The target is a DUF982 domain-containing protein from Rhizobium.

Target sequence: MFRYNSRDFQTVLLVFNGTTLKIRTLVDAAEALLSQWPDEDGEEYVVAVKKCLDAIMGVAPANQARQALVAAAKEAGMRVISLAHDAEAGLDHEQNAA

Starting antibody Fv, with VH and VL each numbered sequentially: VH: QVQLVQSGAEVKKPGSSVKVSCKASGGTSRRYSISWVRQAPGQGLEWMGWILPFVGITNYAQKFQGRVIITADESSNTAYMELNSLKSEDTAVYYCAKSPGIYYDGVLLSTFDGLPIWGQGTMVTVSS VL: DIVLTQTPLSLPVSLGDQASISCRSSQSLVYSDGKTYLHWYLQKPGQSPKLLIYKVSNRFSGVPDRFSGSGSGTDFTLKISRVEAEDLGVYFCSQLGPGLRGTFGAGTKLELK

Here is the predicted structure of the unmutated complex.
Amino acid sequence: MFRYNSRDFQTVLLVFNGTTLKIRTLVDAAEALLSQWPDEDGEEYVVAVKKCLDAIMGVAPANQARQALVAAAKEAGMRVISLAHDAEAGLDHEQNAA
Amino acid sequence: QVQLVQSGAEVKKPGSSVKVSCKASGGTSRRYSISWVRQAPGQGLEWMGWILPFVGITNYAQKFQGRVIITADESSNTAYMELNSLKSEDTAVYYCAKSPGIYYDGVLLSTFDGLPIWGQGTMVTVSS
Amino acid sequence: DIVLTQTPLSLPVSLGDQASISCRSSQSLVYSDGKTYLHWYLQKPGQSPKLLIYKVSNRFSGVPDRFSGSGSGTDFTLKISRVEAEDLGVYFCSQLGPGLRGTFGAGTKLELK
């Protein structure tokens, strides 16, 4: 069985309500989604929870969970900041919540 | 108050299946998990799996992979555990337990603060 | 799966004694979020388990302050400062965190001498 490596999760910062959540790992992402998230009914929120937990369980890649987390953050009105060292594979991409 | 009420005791023959229900009442957030834990007579606790009902994701202990099916109906706040191909070694009390991500008694409980809420247990006896 | 080894398996005490129960994990329980998802339960005879301590040292609502948890990494301890009759039963350590397969220790029976 193929297992995905959680160390491949690239860091993202989520900014809302004057605070910043530093999401360095899949476990950080799960904690934010299941304990800190402002709205539990969003379509992207539900997708992010599913993708994050699949990734933690090793049945999906961490990058898919990160992409879903970013989409959920934007749905919730958060500003999303990717750290520069995470940009090697996608130097043309920067993501900011409105 | 949050409560978990399980279905009644069952007596089963080897090779059959059992499906135990766990109905939750009193919760206000969909951000919770239901775990299933069993205890053979005179033995310790054995985690079987969990479900996050609002997304339908399950995670099973390796020992039970392929024999256990955990499901939930969010509209009725009921989770189910089905164990197939029963053997005498499956004789146990089966518990459901909830990990809430909600306020309880004025204390904010995270989804990951352990399993504070347990059902009463369901005795399943497998005998030939 | 993560193995939790409890010692002792049986702990005879007199009422009023201090009791100490150890739980050792096969790997670190410190996750990348800096939190440790190690919990303690008490199961009294004929009852469902009850949560006592979550995430190493946090007492659950209604748990008396004579119960305390400590530890880090792979080594954890539950202490009861003065054992009362209502404390008798089997104590389990457990690990359960975000998206993880849970496990339990084998249990420690706290019983009268």
């Amino acid at each position: 069985m193929f297992r995905y490596n959680s160390r491949d999760f690239q860091t993202v910062l989520l900014v809302f309500n004057g605070t910043t959540l530093k999401i360095r790992t899949l476990v950080d992402a799960a904690e934010a989604l299941l304990s800190q998230w402002p709205d539990e009914d969003g379509e992207e929120y539900v997708v992010a929870v599913k993708k994050c937990l699949d990734a933690i369980m090793g049945v999906a890649p961490a990058n898919q969970a990160r992409q879903a987390l970013v989409a959920a953050a934007k749905e919730a009105g958060m500003r999303v900041i990717s750290l520069a060292h995470d940009a090697e594979a996608g130097l043309d991409h920067e993501q900011n919540a409105a | 108050q949050v409560q978990l009420v399980q279905s009644g005791a069952e007596v089963k023959k080897p090779g059959s299946s059992v499906k135990v229900s766990c109905k939750a009442s009193g919760g206000t957030s969909r951000r919770y998990s239901i775990s299933w834990v069993r205890q053979a007579p005179g033995q310790g606790l054995e985690w079987m799996g969990w479900i996050l009902p609002f997304v339908g994701i399950t995670n099973y202990a390796q020992k039970f992979q392929g024999r256990v099916i955990i499901t939930a109906d969010e509209s009725s706040n009921t989770a189910y555990m089905e164990l197939n191909s029963l053997k005498s070694e499956d004789t146990a009390v089966y518990y459901c337990a909830k990990s809430p991500g909600i306020y309880y008694d004025g204390v904010l409980l995270s989804t990951f603060d352990g399993l504070p809420i347990w059902g009463q247990g369901t005795m399943v006896t497998v005998s030939s | 799966d993560i193995v939790l080894t409890q010692t002792p398996l049986s702990l005879p005490v007199s009422l009023g004694d201090q009791a100490s129960i150890s739980c050792r994990s096969s790997q670190s329980l410190v996750y990348s979020d800096g939190k440790t998802y190690l919990h303690w339960y008490l199961q009294k005879p004929g009852q469902s388990p009850k949560l006592l301590i979550y995430k190493v040292s946090n007492r659950f609502s209604g748990v008396p302050d004579r119960f305390s948890g400590s530890g880090s990494g792979t080594d954890f301890t539950l202490k009861i400062s003065r054992v009362e009759a209502e404390d008798l039963g089997v104590y389990f350590c457990s690990q359960l965190g975000p998206g993880l397969r849970g496990t339990f220790g084998a249990g420690t029976k706290l019983e009268l001498k």

All structures and rankings here come from computed predictions of the interface, and no affinity has been measured.

## Mutant 1: VH position 109

VH L109Y ranks better than the starting design and becomes the incumbent. Neither leucine nor tyrosine at this CDR-H3 position keeps steady contact with the target. Elsewhere, VL S32 loses its hydrogen bond to target T25, and VL D33 no longer sits close to the like-charged target E31. Relief of that repulsion may help, but the contacts do not explain how the tyrosine acts.

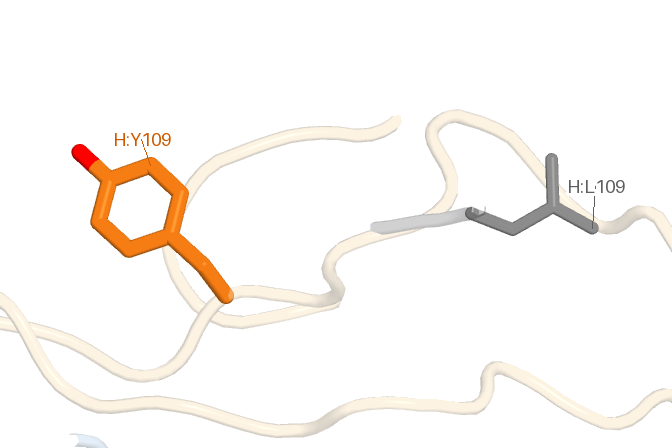
VH L109Y is shown with the old side chain in gray laid onto the new pose and the new one in orange; target residues, blue in these close-ups, are too distant to appear. In every panel, a dashed line is a polar contact in that particular model; only those that persist from model to model count as bonds in the text.

## Mutant 2: CDR-H1 and CDR-H3

Together, VH T28D, Y103F, Y104F and G106Y rank far worse than the incumbent, and the complex cannot be modelled with confidence. Beforehand, VH T28 only grazes target E40, and the three CDR-H3 residues have no stable contacts. An aspartate near E40 could be repelled, or replacing a flexible glycine could distort the loop, but no single mutation can be blamed.

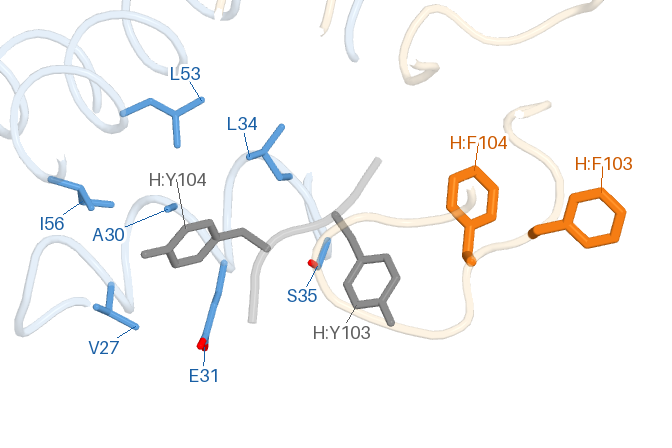
VH Y103F and Y104F are laid onto the incumbent's pose, with target V27, A30, E31, L34, S35, L53 and I56.

## Mutant 3: VH position 31

VH R31H is a far poorer predicted binder, with no reliable pose. In the incumbent, this CDR-H1 arginine lies against target L34 and E40 and forms a salt bridge with the latter. Histidine is shorter and mostly neutral, so it probably supplies neither the reach nor the charge that this acidic loop favors.

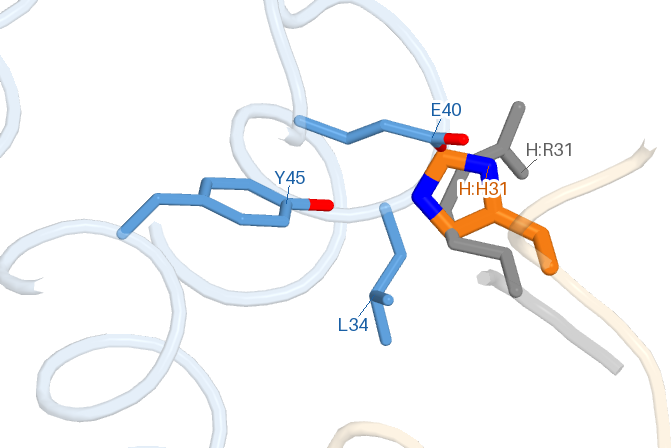
VH R31H is overlaid on the incumbent's pose beside target L34, E40 and Y45.

## Mutant 4: VH position 57

VH I57T is predicted to strengthen binding and is carried forward. The CDR-H2 isoleucine touches target K50, L53 and M57, whereas the smaller threonine keeps L53 and M57 and releases K50. Meanwhile, VL L100 gains packing against target L53 and I56, and VL S32 recovers its hydrogen bond to target T25. Less bulk here may let both chains settle against the helix.

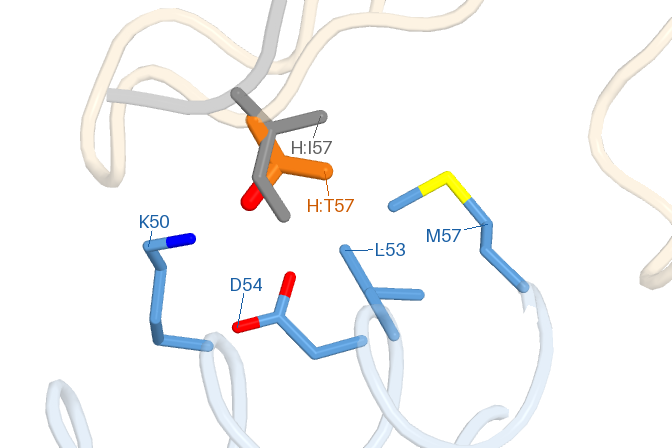
VH I57T is shown with target K50, L53, D54 and M57.

## Mutant 5: VL position 33

VL D33E ranks about level with the incumbent, which stays. The CDR-L1 aspartate touches target V27 and sits near the like-charged target E31; the longer glutamate instead forms a salt bridge with target R24. That looks favorable, and VH T111 also gains a hydrogen bond to the backbone of target L34. However, VH S110 loses its bond to target S35, and VL P98 and L100 lose some packing, so the changes may cancel.

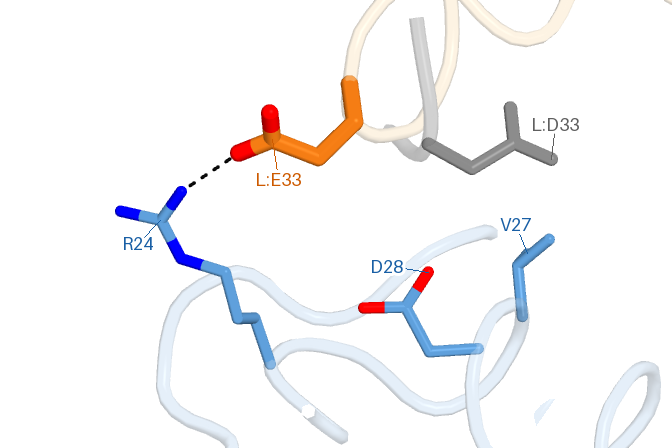
VL D33E is shown with target R24, V27 and D28.

## Mutant 6: CDR-H2, CDR-H3 and CDR-L3

Combining VH V55R and F112I with VL P98Q and L100M is predicted to weaken binding sharply, leaving no trustworthy pose. All four original residues pack against target helices: VH V55 on V49 and K50, VH F112 on A30 and L34, VL P98 on V27, and VL L100 on L53, I56 and M57. Placing arginine beside a lysine and reshaping so much nonpolar surface are plausible costs, though their effects cannot be separated.

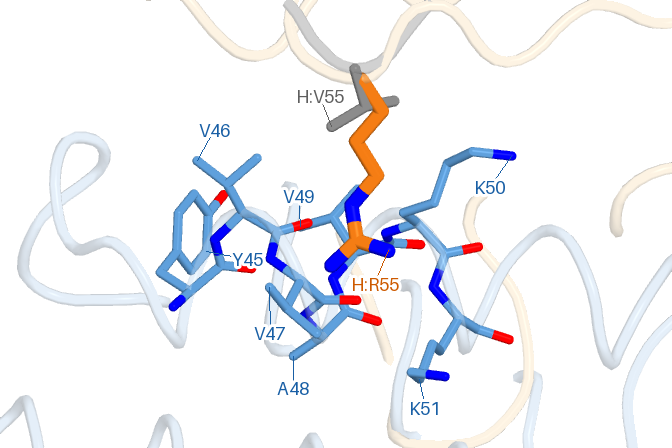
VH V55R is laid onto the incumbent's pose next to target residues Y45 through K51.

## Mutant 7: VL position 34

VL G34Y leaves predicted binding essentially unchanged and is not kept. The CDR-L1 glycine has no steady contact, while tyrosine rests against target R24. Aromatic rings often pair well with arginine, but this added contact brings no evident benefit.

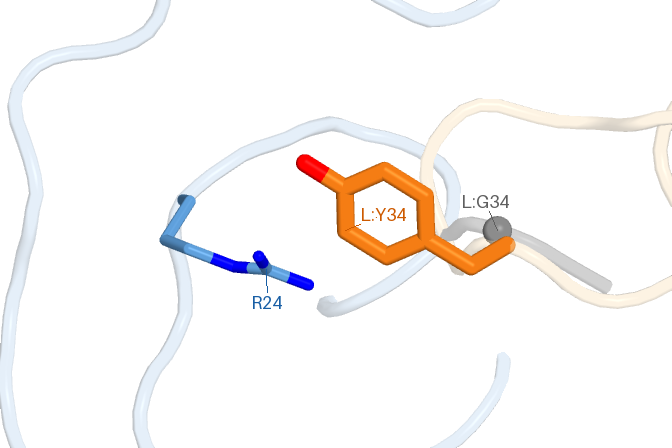
VL G34Y is shown beside target R24.

## Mutant 8: all three VH loops and CDR-L1

VH S33F, V55L and T111N with VL D33E give a better predicted binder, which becomes the incumbent. VH F33 reaches target L34, where serine had no steady contact. VH N111 replaces threonine's packing on L34 with a hydrogen bond to that residue's backbone, and its own backbone bonds to target S35. VH L55 keeps valine's contacts with target V49 and K50, and VL E33 again pairs with target R24.

Nearby, VH W50 and L52 gain target M57 and L34 respectively, and VL S32 bonds to target D28. VH F54 gives up target L34 and V46, and VH T57 gives up M57. Closer coverage of L34 may explain the gain, but the credit belongs to the set.

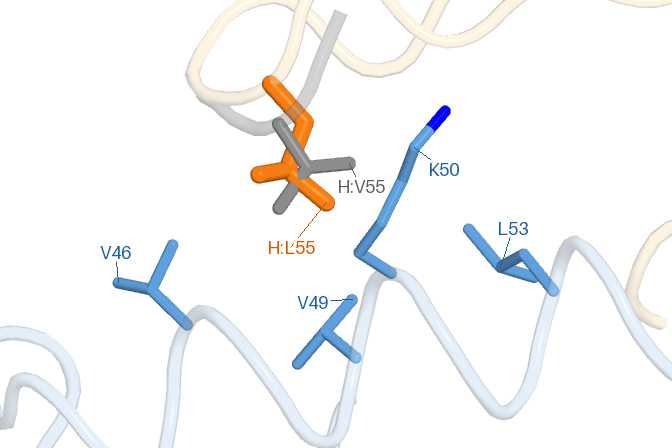
VH V55L is shown with target V46, V49, K50 and L53.

## Mutant 9: VH position 112

VH F112W ranks worse and is dropped. Both rings lie on target A30, E31 and L34, so the larger one finds no new partner. VL K35 gains a salt bridge to target E31, while VH S110 loses its hydrogen bond to it. Tryptophan may crowd a site that phenylalanine already fills.

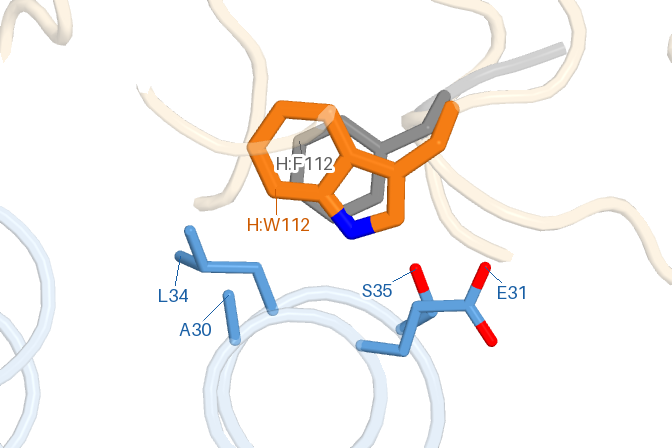
VH F112W is shown against target A30, E31, L34 and S35.

## Mutant 10: CDR-H2 and CDR-L1

VH L55M and T57N plus VL S32V and Y37N make a much poorer predicted binder. VH M55 trades target V49 for V46 while keeping K50, and VH N57 still touches target L53. VL V32 cannot make serine's hydrogen bond to target D28 and rests on T25 instead. VL N37 loses tyrosine's packing on target V27 and E31, along with its hydrogen bond to E31. That loss is a likely contributor, although it is not tested alone.

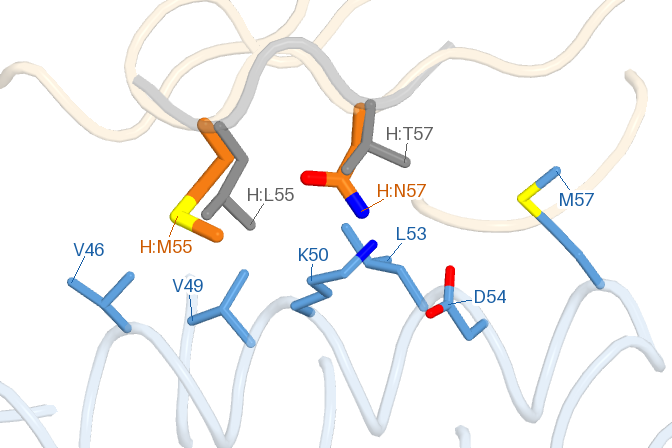
VH L55M and T57N are shown with target V46, V49, K50, L53, D54 and M57.

## Mutant 11: VH position 55

VH L55V, a return to the starting residue, ranks about the same, so leucine stays. Valine keeps target V49 but not K50, while VH F54 regains target L34 and V46 and VH T57 regains M57. The neighbors appear to compensate, which suggests that V55L is not essential to the gain in mutant 8.

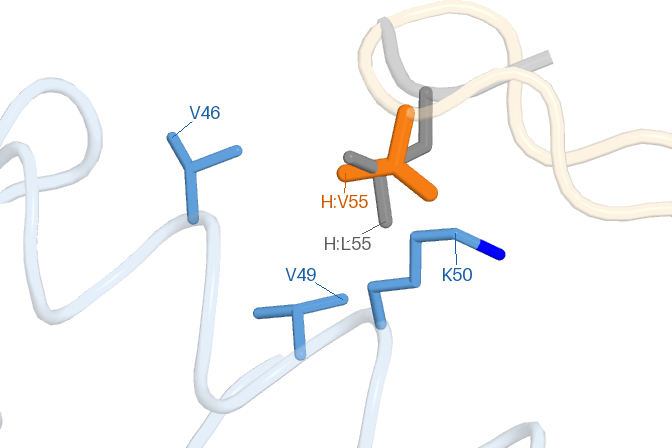
VH L55V is shown with target V46, V49 and K50.

## Mutant 12: VL position 32

With VL S32H, predicted binding holds steady and the incumbent remains. Serine's hydrogen bond to target D28 gives way to histidine packing against target R24 and T25, apparently an even exchange.

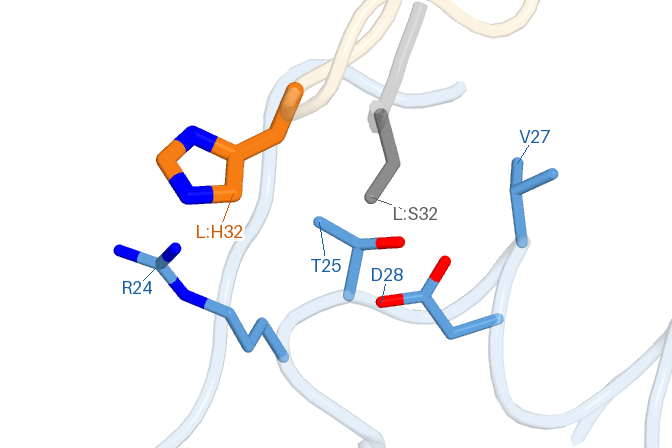
VL S32H is shown with target R24, T25, V27 and D28.

## Mutant 13: VH position 54

VH F54E is predicted to weaken binding greatly. The CDR-H2 phenylalanine packs on target V49, whereas glutamate loses that contact and brings a negative charge close to target D41. VH S29 and R30 also lose hydrogen bonds to target E40, and new bonds from VH R31 to target Y45 and the P38 backbone do not make up the difference. Repulsion and lost hydrophobic contact probably both unsettle this region.

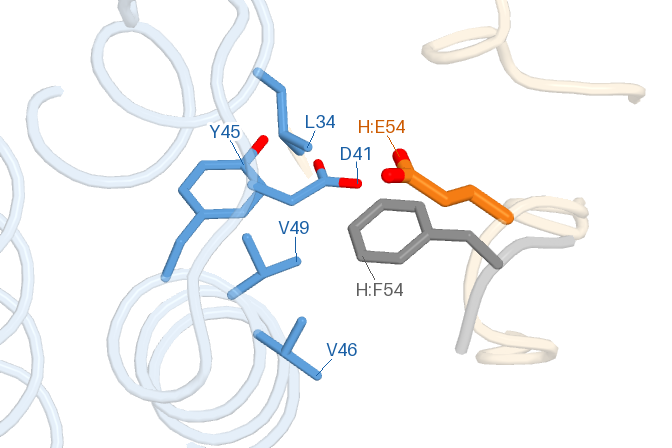
VH F54E is shown with target L34, D41, Y45, V46 and V49.

## Mutant 14: VL position 55

VL K55S makes little difference to the ranking and is not adopted. It removes a CDR-L2 salt bridge to target E31, and VL L100 loses touch with target I56. The bridge seems dispensable, perhaps because VH S110 and VL Y37 also hydrogen-bond to E31.

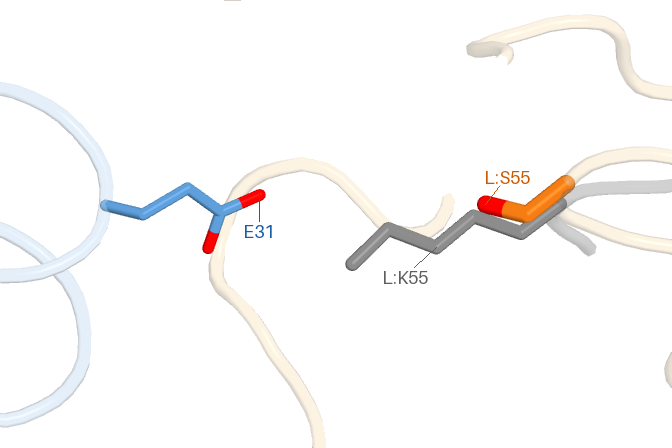
VL K55S is shown beside target E31.

## Mutant 15: methionine at VL position 31

VL Y31M ranks on a par with the incumbent, which is retained. The CDR-L1 tyrosine packs on target Y4, while methionine turns to target V27, and VL L100 again loses target I56. One hydrophobic contact seems able to substitute for another here.

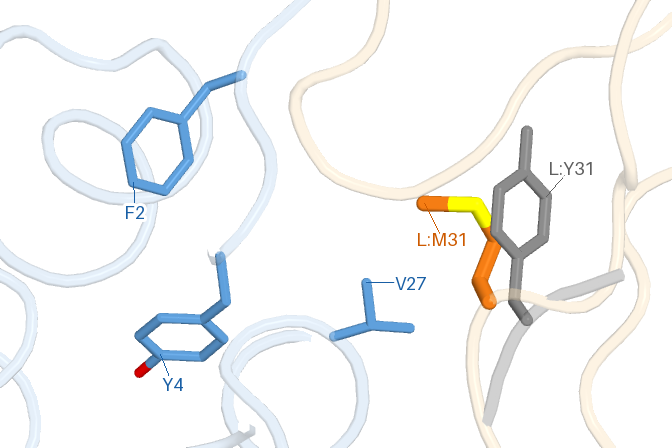
VL Y31M is shown with target F2, Y4 and V27.

## Mutant 16: phenylalanine at VL position 31

VL Y31F is neither a better nor a poorer predicted binder, so tyrosine stays. Phenylalanine also exchanges target Y4 for V27. Taken with methionine, this suggests that neither the hydroxyl nor the ring is required.

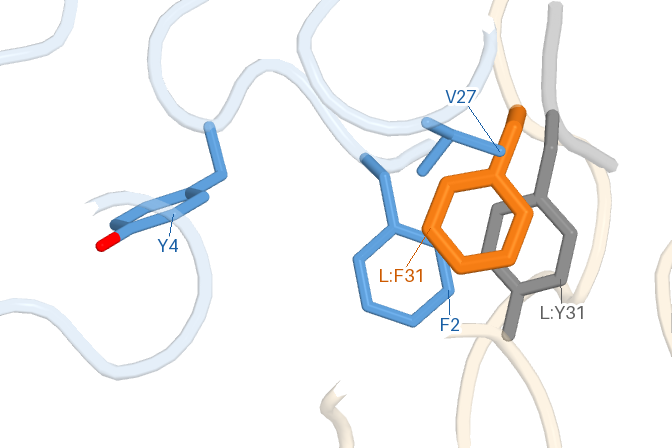
VL Y31F is shown with target F2, Y4 and V27.

## The final design

Mutant 8 is the best overall, carrying VH S33F, V55L, I57T, L109Y and T111N and VL D33E. It ranks far better than the start, and its interface is predicted with confidence.

Final sequence: VH: QVQLVQSGAEVKKPGSSVKVSCKASGGTSRRYFISWVRQAPGQGLEWMGWILPFLGTTNYAQKFQGRVIITADESSNTAYMELNSLKSEDTAVYYCAKSPGIYYDGVLYSNFDGLPIWGQGTMVTVSS VL: DIVLTQTPLSLPVSLGDQASISCRSSQSLVYSEGKTYLHWYLQKPGQSPKLLIYKVSNRFSGVPDRFSGSGSGTDFTLKISRVEAEDLGVYFCSQLGPGLRGTFGAGTKLELK

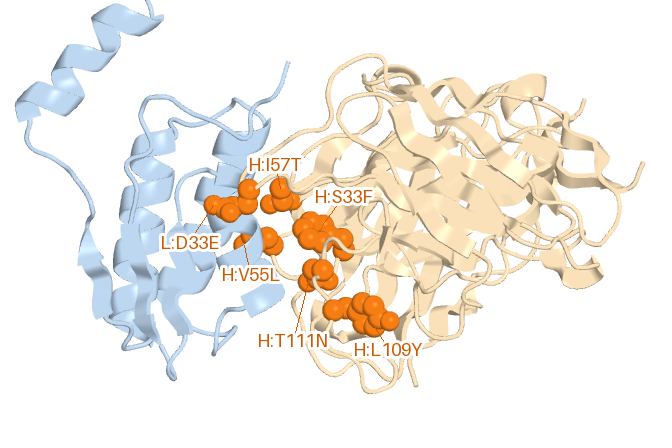
The final complex shows the target in pale blue, the binder in pale orange and the mutated side chains as orange spheres.

## What this target wants

The predictions favor hydrophobic coverage of the target's helices. VH F33, L52 and F112 gather around target L34, with phenylalanine preferred to tryptophan at VH 112. Target V49 is met by an aromatic at VH 54 and either leucine or valine at VH 55. By target L53, threonine outranks isoleucine at VH 57. Away from direct contact, tyrosine outranks leucine at VH 109.

The target's acidic E40–D41 loop favors positive partners, supplied by VH R30 and especially R31. VH S110, VH N111 and VL Y37 provide hydrogen bonds along target E31 to S35, though their individual worth is untested. VL positions 31 to 34 and 55 tolerate the single mutations tried, without gain.

The predictions argue against shortening and neutralizing VH R31, placing an acid at VH 54 near target D41, and replacing several packing residues at once.